Biochemist: What surface does this 84-residue minibinder cover on the chaperone modulator CbpM from Betaproteobacteria?
Target: METPNRLPQVSAVILEEQGNLTLADLGHACAVQAEFIVDLVQEGVLAPAGEAPHRWRFNGAHLVRATVAFRLQRDLGVNLPGAALALQLLDEIEALQARLRALGADPGPSTGTASTPEQNAVRPGGRA
Starting binder: SEEEKRKEILEFLESQLKASKSREKYFKQMEKNAEKAIKKGKYSDEESKELEELVGQYRSKIEQWAEFLKALYERVKKEEEESN

This is the structural model for those sequences.
Amino acid sequence: METPNRLPQVSAVILEEQGNLTLADLGHACAVQAEFIVDLVQEGVLAPAGEAPHRWRFNGAHLVRATVAFRLQRDLGVNLPGAALALQLLDEIEALQARLRALGADPGPSTGTASTPEQNAVRPGGRA
Amino acid sequence: SEEEKRKEILEFLESQLKASKSREKYFKQMEKNAEKAIKKGKYSDEESKELEELVGQYRSKIEQWAEFLKALYERVKKEEEESN
Repeated sequence: METPNRLPQVSAVILEEQGNLTLADLGHACAVQAEFIVDLVQEGVLAPAGEAPHRWRFNGAHLVRATVAFRLQRDLGVNLPGAALALQLLDEIEALQARLRALGADPGPSTGTASTPEQNAVRPGGRA
Repeated sequence: SEEEKRKEILEFLESQLKASKSREKYFKQMEKNAEKAIKKGKYSDEESKELEELVGQYRSKIEQWAEFLKALYERVKKEEEESN
């Protein structure tokens, strides 16, 4: 039977960009206790908007990061600092890719006109 | 059950490994494109040096990520074999 359609982490981030999730909402969406999410913020894995936990707002990027951190810790025995380091490595990879796009070396959409074979149809909305 | 949990863990790791391999393929094309552009004189000497440095850093980081994932995958596979 078909496995769930798992989008890459980047795609899940795009879906939840608005950042309207509270701490309780994020805990519900990840099926984790709020204390775990607080630990993620304290460890620097998540950087929500807001100065206090009751004012924090999370987005889809935070949801994906929290899920990966939880799976690394619960399922793979990677402690929270190790999960933070792993996610920081992914952040560094994305940042380097963005810098390479800005120099025109990455065929991704650094300007929306960069030549990528798969992404030559760069118009949002899919018009001709 | 422990079998279902291990299957889910392996599926998660396999998904991450596939994404990592796709990133490596995309990078190899980018690396070739950058090398050609430098040889054609598209960049100043300073820009070429920066580009080569960034390409090297990117390769190093994606290799580290892939090795991390592979180590986790191999550990889970060994645990599966030992529980036979």

Structural biologist: Mostly a hydrophobic helical face, running from the target's Ala86 through Leu89, Ile93, Leu96 and Leu100 to Leu103. The binder's second helix lies along it, while the first reaches target Leu76 at one end and the loop around Pro107 at the other. All the structures are models, so every binding effect is a prediction rather than a measurement. The starting design is our baseline until a mutant beats it.

Biochemist: Would R23I+K61I hurt the binder's grip?

Structural biologist: Yes, predicted binding weakens sharply, and no reliable pose emerges. In the baseline, binder Arg23 rests against target Ile93, while binder Lys61 lays its carbon chain across Leu89, Ile93 and Leu96 and pairs its charge with Glu92. Isoleucine cannot make that salt bridge, though either mutation could be responsible.

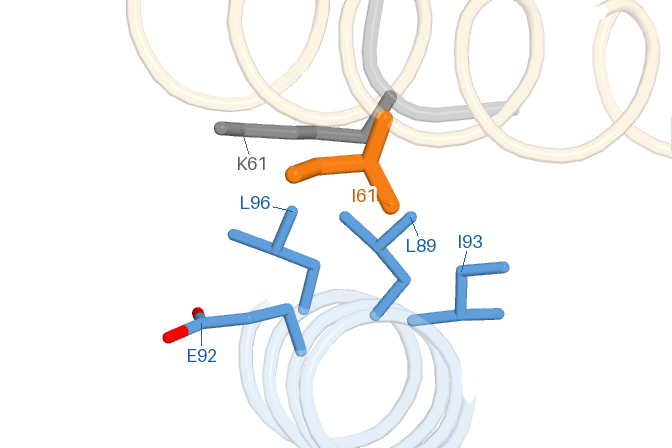
K61I beside target Leu89, Glu92, Ile93 and Leu96, with the old side chain gray, the new one orange and target residues blue. Each close-up shows one of several predicted models, with close polar atoms joined by dashes; the text follows the consensus of the predictions, so the two can differ.

Biochemist: Is binding impaired by L54F+Y58F?

Structural biologist: Yes, severely, according to the model, which cannot place the binder with confidence. Binder Leu54 normally touches target Arg99 and Leu100. Binder Tyr58 covers Ile93, Leu96, Gln97 and Leu100, and hydrogen-bonds to Gln97. Extra bulk at 54 or the missing hydroxyl at 58 might be the cost.

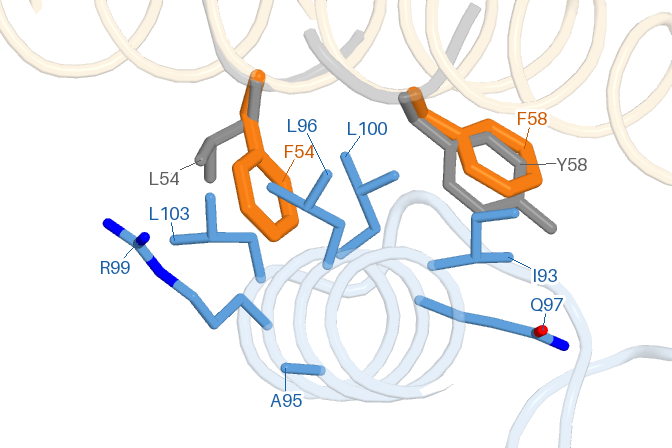
L54F+Y58F laid onto the baseline pose, near target Ile93, Leu96, Gln97, Arg99 and Leu100.

Biochemist: Will the target be bound less tightly after R23L+Q64F?

Structural biologist: Yes, much less tightly in the prediction, with no dependable pose. Binder Gln64 only grazes target Leu89, and Arg23 sits by Ile93. Both polar side chains turn hydrophobic, so having greasy neighbours apparently doesn't guarantee that a greasy replacement will suit.

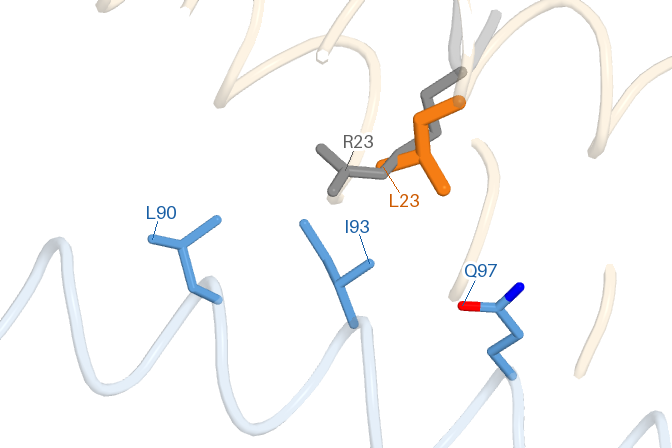
R23L near target Leu90, Ile93 and Gln97.

Biochemist: Does E8M+Y58L improve complementarity?

Structural biologist: No, computed binding is far worse and the placement is uncertain. Binder Glu8 merely brushes target Arg71, so I suspect position 58, where leucine offers neither tyrosine's broad ring nor its hydrogen bond to target Gln97.

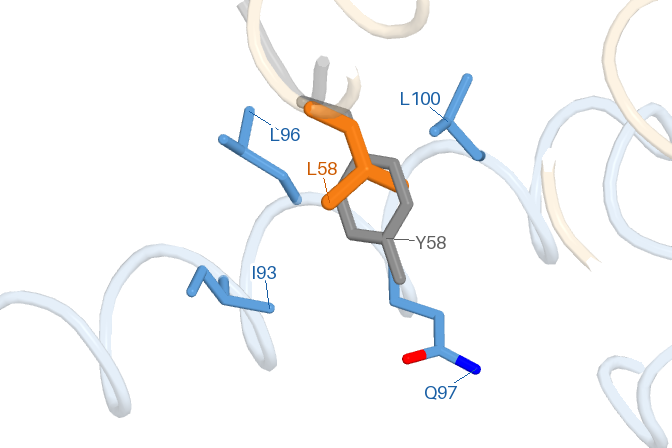
Y58L laid onto the baseline pose, with target Ile93, Leu96, Gln97 and Leu100.

Biochemist: Would E11Y+E50G loosen the binder's hold?

Structural biologist: Yes, it is predicted to weaken binding. Binder Glu11 has no lasting partner, whereas tyrosine reaches Gly126 in the target's tail. Glycine at 50 gives up light contacts with target Arg99 and Leu103. Removing an acid near that arginine, or softening the helix, may outweigh the new contact.

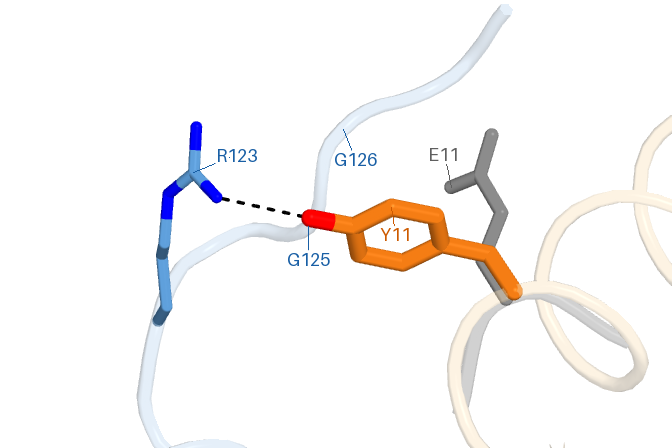
E11Y near target Arg123, Gly125 and Gly126, with the old binder laid onto the new pose.

Biochemist: Does binding suffer with L13Y+R23I?

Structural biologist: Yes, heavily in the model, and no trustworthy pose remains. Binder Leu13 sits against target Leu76, where tyrosine may be too large. Isoleucine also replaces Arg23 next to target Ile93 again, so the blame can't be divided.

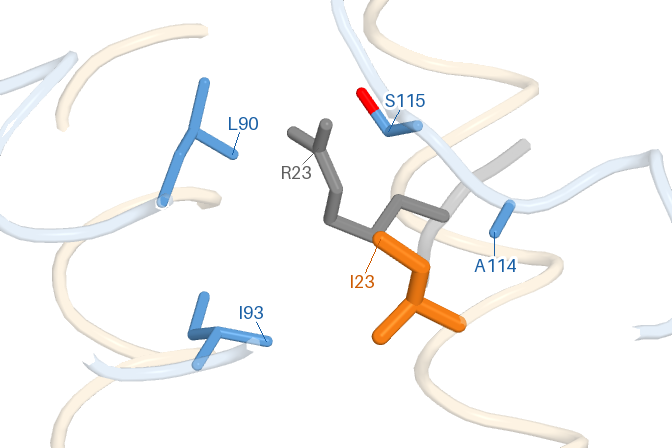
R23I near target Leu90, Ile93, Ala114 and Ser115.

Biochemist: Will the target be held less tightly after L54I+Y58H?

Structural biologist: No, about equally tightly by prediction, so the baseline stays. Binder Ile54 keeps target Arg99 and Leu100 and adds Leu96. His58 covers the same residues as tyrosine, but hydrogen-bonds to the Ile93 backbone instead of to Gln97. Binder Phe27 also gains target Leu100, and Met30 gains Gln97 and Arg101. A ring with a polar group may be what position 58 needs.

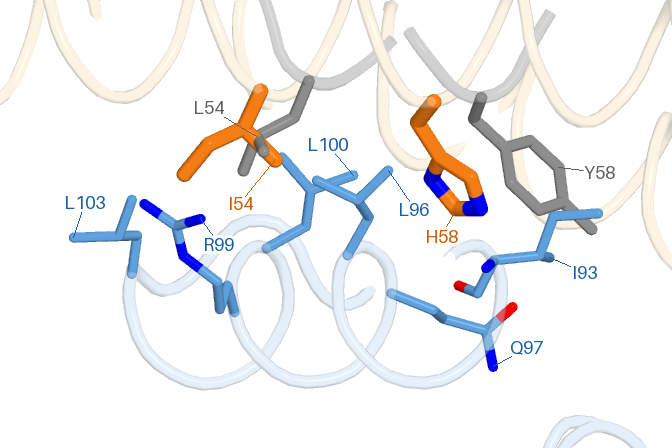
L54I+Y58H among target Ile93, Leu96, Gln97, Arg99, Leu100 and Leu103.

Biochemist: Does E8K+E50D make a better fit?

Structural biologist: No, predicted binding falls steeply, without a convincing pose. Binder position 8 turns positive near target Arg71, which could repel it, and the acid at 50 gets shorter near Arg99. Both original contacts are marginal, though, and don't account for so large a loss.

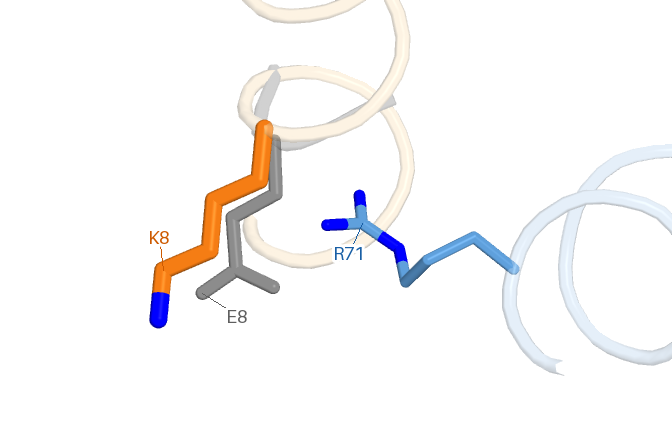
E8K laid onto the baseline pose, beside target Arg71.

Biochemist: Would E8K+Y58L hurt the grip?

Structural biologist: Yes, the model expects a large loss and finds no firm placement. The possible repulsion from target Arg71 now comes with removal of the binder's ring over Ile93, Leu96 and Leu100. Each mutation has fared badly with another partner, but neither appears alone.

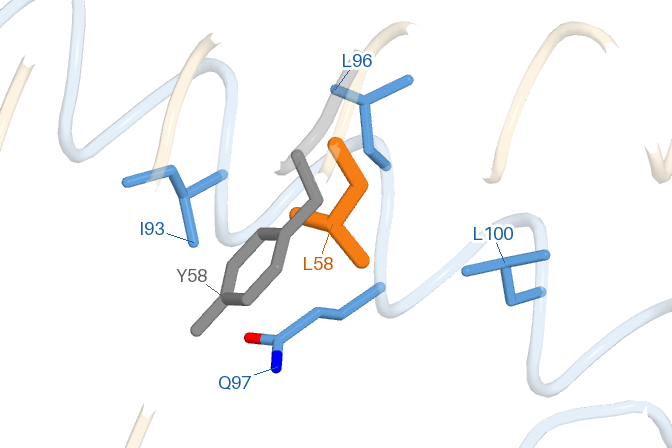
Y58L with target Ile93, Leu96, Gln97 and Leu100.

Biochemist: Is binding impaired by K61E+Q64N?

Structural biologist: Yes, greatly in the prediction, and the pose is unresolved. Glutamate at binder position 61 would face target Glu92, probably turning a salt bridge into repulsion. Shortening Gln64, which hardly reaches target Leu89, seems the lesser change.

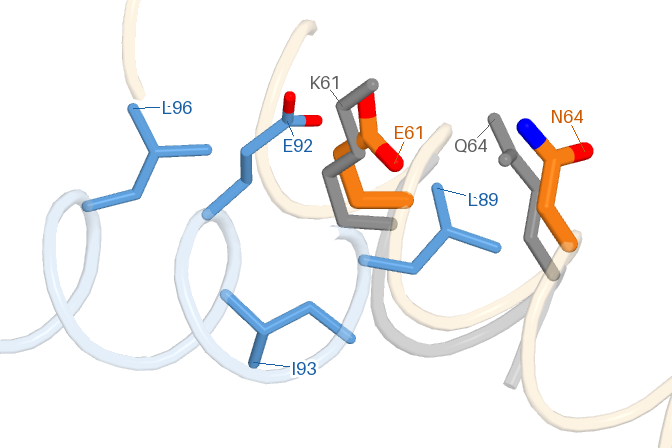
K61E+Q64N near target Leu89, Glu92, Ile93 and Leu96.

Biochemist: Will the target be bound less tightly after Q29G+A37G?

Structural biologist: No, more tightly by prediction, and this becomes the baseline. Neither original binder residue has a steady target contact. Gly29 now skims target Ala105 and Pro107, while Gly37 stays clear. Nearby, binder Asn33 gains contact with Ala105 and a hydrogen bond to the Asp106 backbone, and binder Tyr26 bonds to Arg101. Glycine usually destabilizes helices, but here trimming side chains may let the target's loop settle closer.

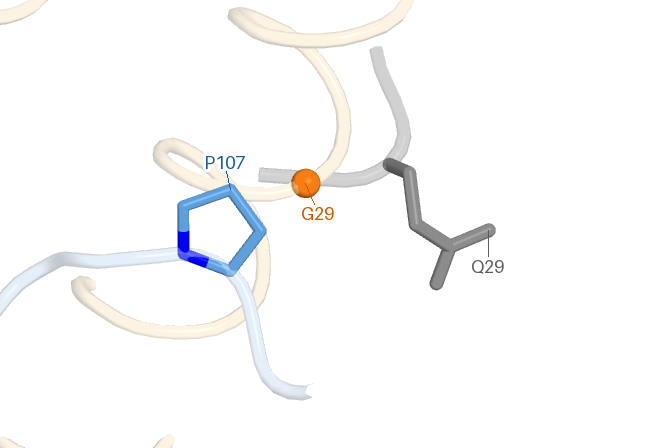
Q29G beside target Pro107.

Biochemist: Does adding L54E+R75W improve complementarity?

Structural biologist: No, modelled binding is much worse, with no credible pose. Glutamate at binder position 54 puts a charge against target Leu100, which nearby Arg99 may not offset. Tryptophan at 75 replaces the binder arginine that hydrogen-bonds to the target's Leu76 backbone. Either could be costly.

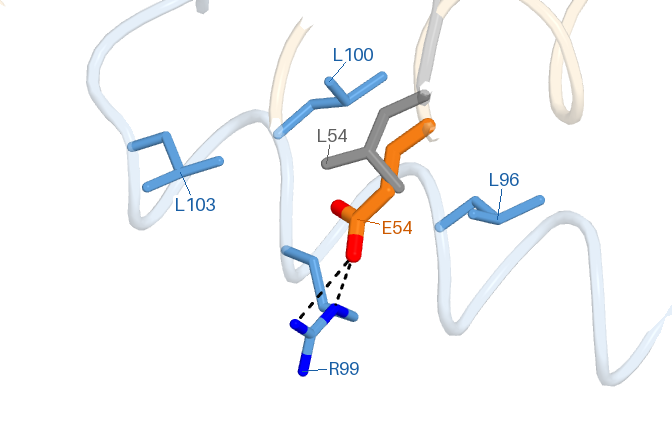
L54E near target Leu96, Arg99, Leu100 and Leu103.

Biochemist: Would F12N+R23N weaken the binder's hold?

Structural biologist: No, it is predicted to strengthen it, and both mutations join the baseline. Binder Phe12 lies against target Arg71, whereas Asn12 hydrogen-bonds to the Asp75 backbone. Position 23 leaves target Ile93 and bonds to the Ser115 backbone. Asparagine's amide suits exposed backbone, an option isoleucine and leucine lack at 23.

The pose also shifts. Binder Ile9, Trp65 and Phe68 pick up target Gly77, Pro117 and Leu85, respectively. Binder Tyr26 loses its bond to Arg101, Arg75 its bond to Leu76, and Lys61 its contact with Leu89. With so much moving, neither mutation can take sole credit.

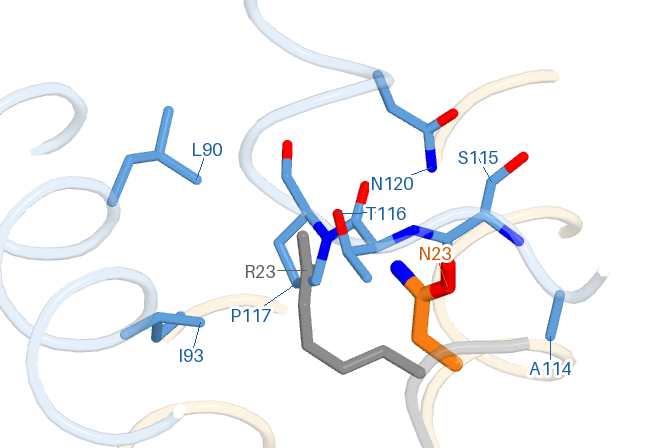
R23N near target Ile93, Ala114, Ser115, Thr116 and Pro117.

Biochemist: Is binding impaired by Y26I+W65L?

Structural biologist: Yes, the computed binding is weaker. Binder Tyr26 hydrogen-bonds to target Asp106 and lies against Pro107, Thr111 and Gly112, but isoleucine touches only Pro109. Binder Trp65 spans Ala86, Leu89, Leu90, Ile93 and Pro117, of which leucine keeps just Ile93. Asn23 loses its bond to target Ser115 too. The smaller side chains seem unable to cover what the rings do.

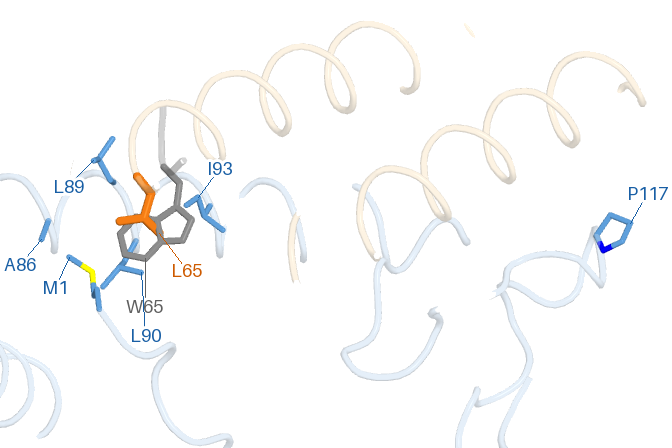
W65L with target Ala86, Leu89, Leu90, Ile93 and Pro117.

Biochemist: Will the target be held less tightly after Y43F+Y58M?

Structural biologist: Yes, far less tightly in the model. Tyr43, in the binder's loop, touches target Leu103 and hydrogen-bonds to its backbone. Phenylalanine makes no steady contact, suggesting that the hydroxyl anchors the ring. Methionine at 58 keeps target Leu96 and Gln97 but trades Leu100 for Ile93. Farther off, binder Asn23 lets go of Ser115, and Trp65 of Pro117.

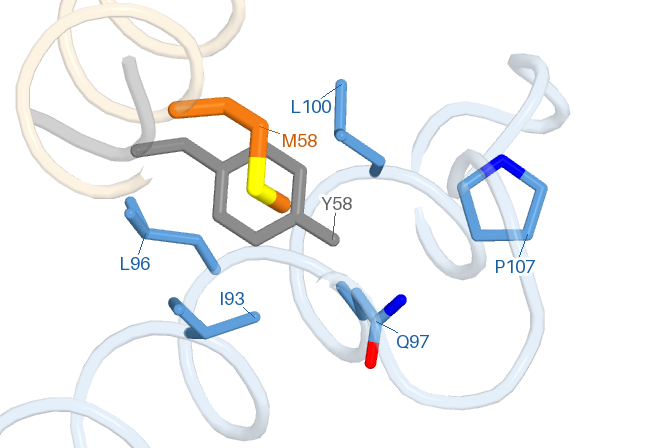
Y58M near target Ile93, Leu96, Gln97, Leu100 and Pro107.

Biochemist: Does Y26F+K61Y improve the fit?

Structural biologist: No, predicted binding worsens greatly. Binder Phe26 touches target Pro107 and Gly108 but cannot hydrogen-bond to Asp106. Tyr61 keeps lysine's neighbours and adds target Leu89, yet forfeits the Glu92 salt bridge. Binder Glu47 gains target Leu103, while Met30 loses Pro107. The added packing apparently doesn't repay the lost polar interactions.

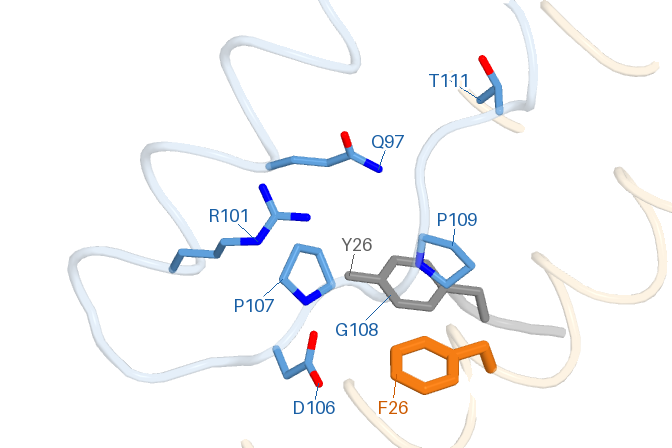
Y26F near target Asp106, Pro107, Gly108, Pro109 and Thr111.

Biochemist: Which design comes out best overall?

Structural biologist: The one carrying F12N+R23N+Q29G+A37G. Its predicted binding is far better than the starting design's, and its interface is modelled with confidence.
Final binder: SEEEKRKEILENLESQLKASKSNEKYFKGMEKNAEKGIKKGKYSDEESKELEELVGQYRSKIEQWAEFLKALYERVKKEEEESN

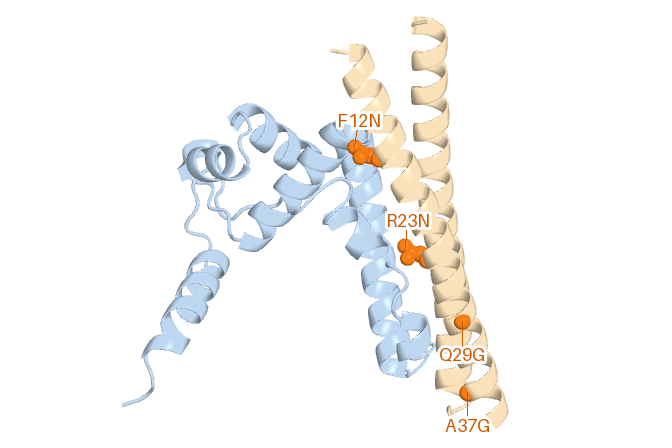
The final complex, with the target pale blue, the binder pale orange and the side chains that differ from the start as orange spheres.

Biochemist: So what does this target want from a binder?

Structural biologist: The predictions favor a hydrophobic core with well-placed polar groups around it, though paired mutations make each assignment an inference. Along the target's helical face, they favor a large aromatic at binder position 65, a polar ring such as tyrosine or histidine at 58, and leucine or isoleucine at 54. Lysine suits 61, covering target Ile93 and Leu96 while pairing with Glu92, and binder Glu50 pairs with target Arg99. Binder Ile9, Leu13, Phe68 and Leu72 extend the hydrophobic cover over target Leu76, Val78 and Ala86.

At the edges, the models favor hydrogen bonds: binder Tyr26 to target Asp106, Tyr43 to the Leu103 backbone, and asparagines at 12 and 23 to the Asp75 and Ser115 backbones. The glycines at 29 and 37 are favored as a pair.

The predictions argue against hydrophobic replacements at binder position 23, bulk or charge at 54, shrinking Trp65, losing the positive charge at 61, and stripping the polar group from the rings at 26, 43 or 58.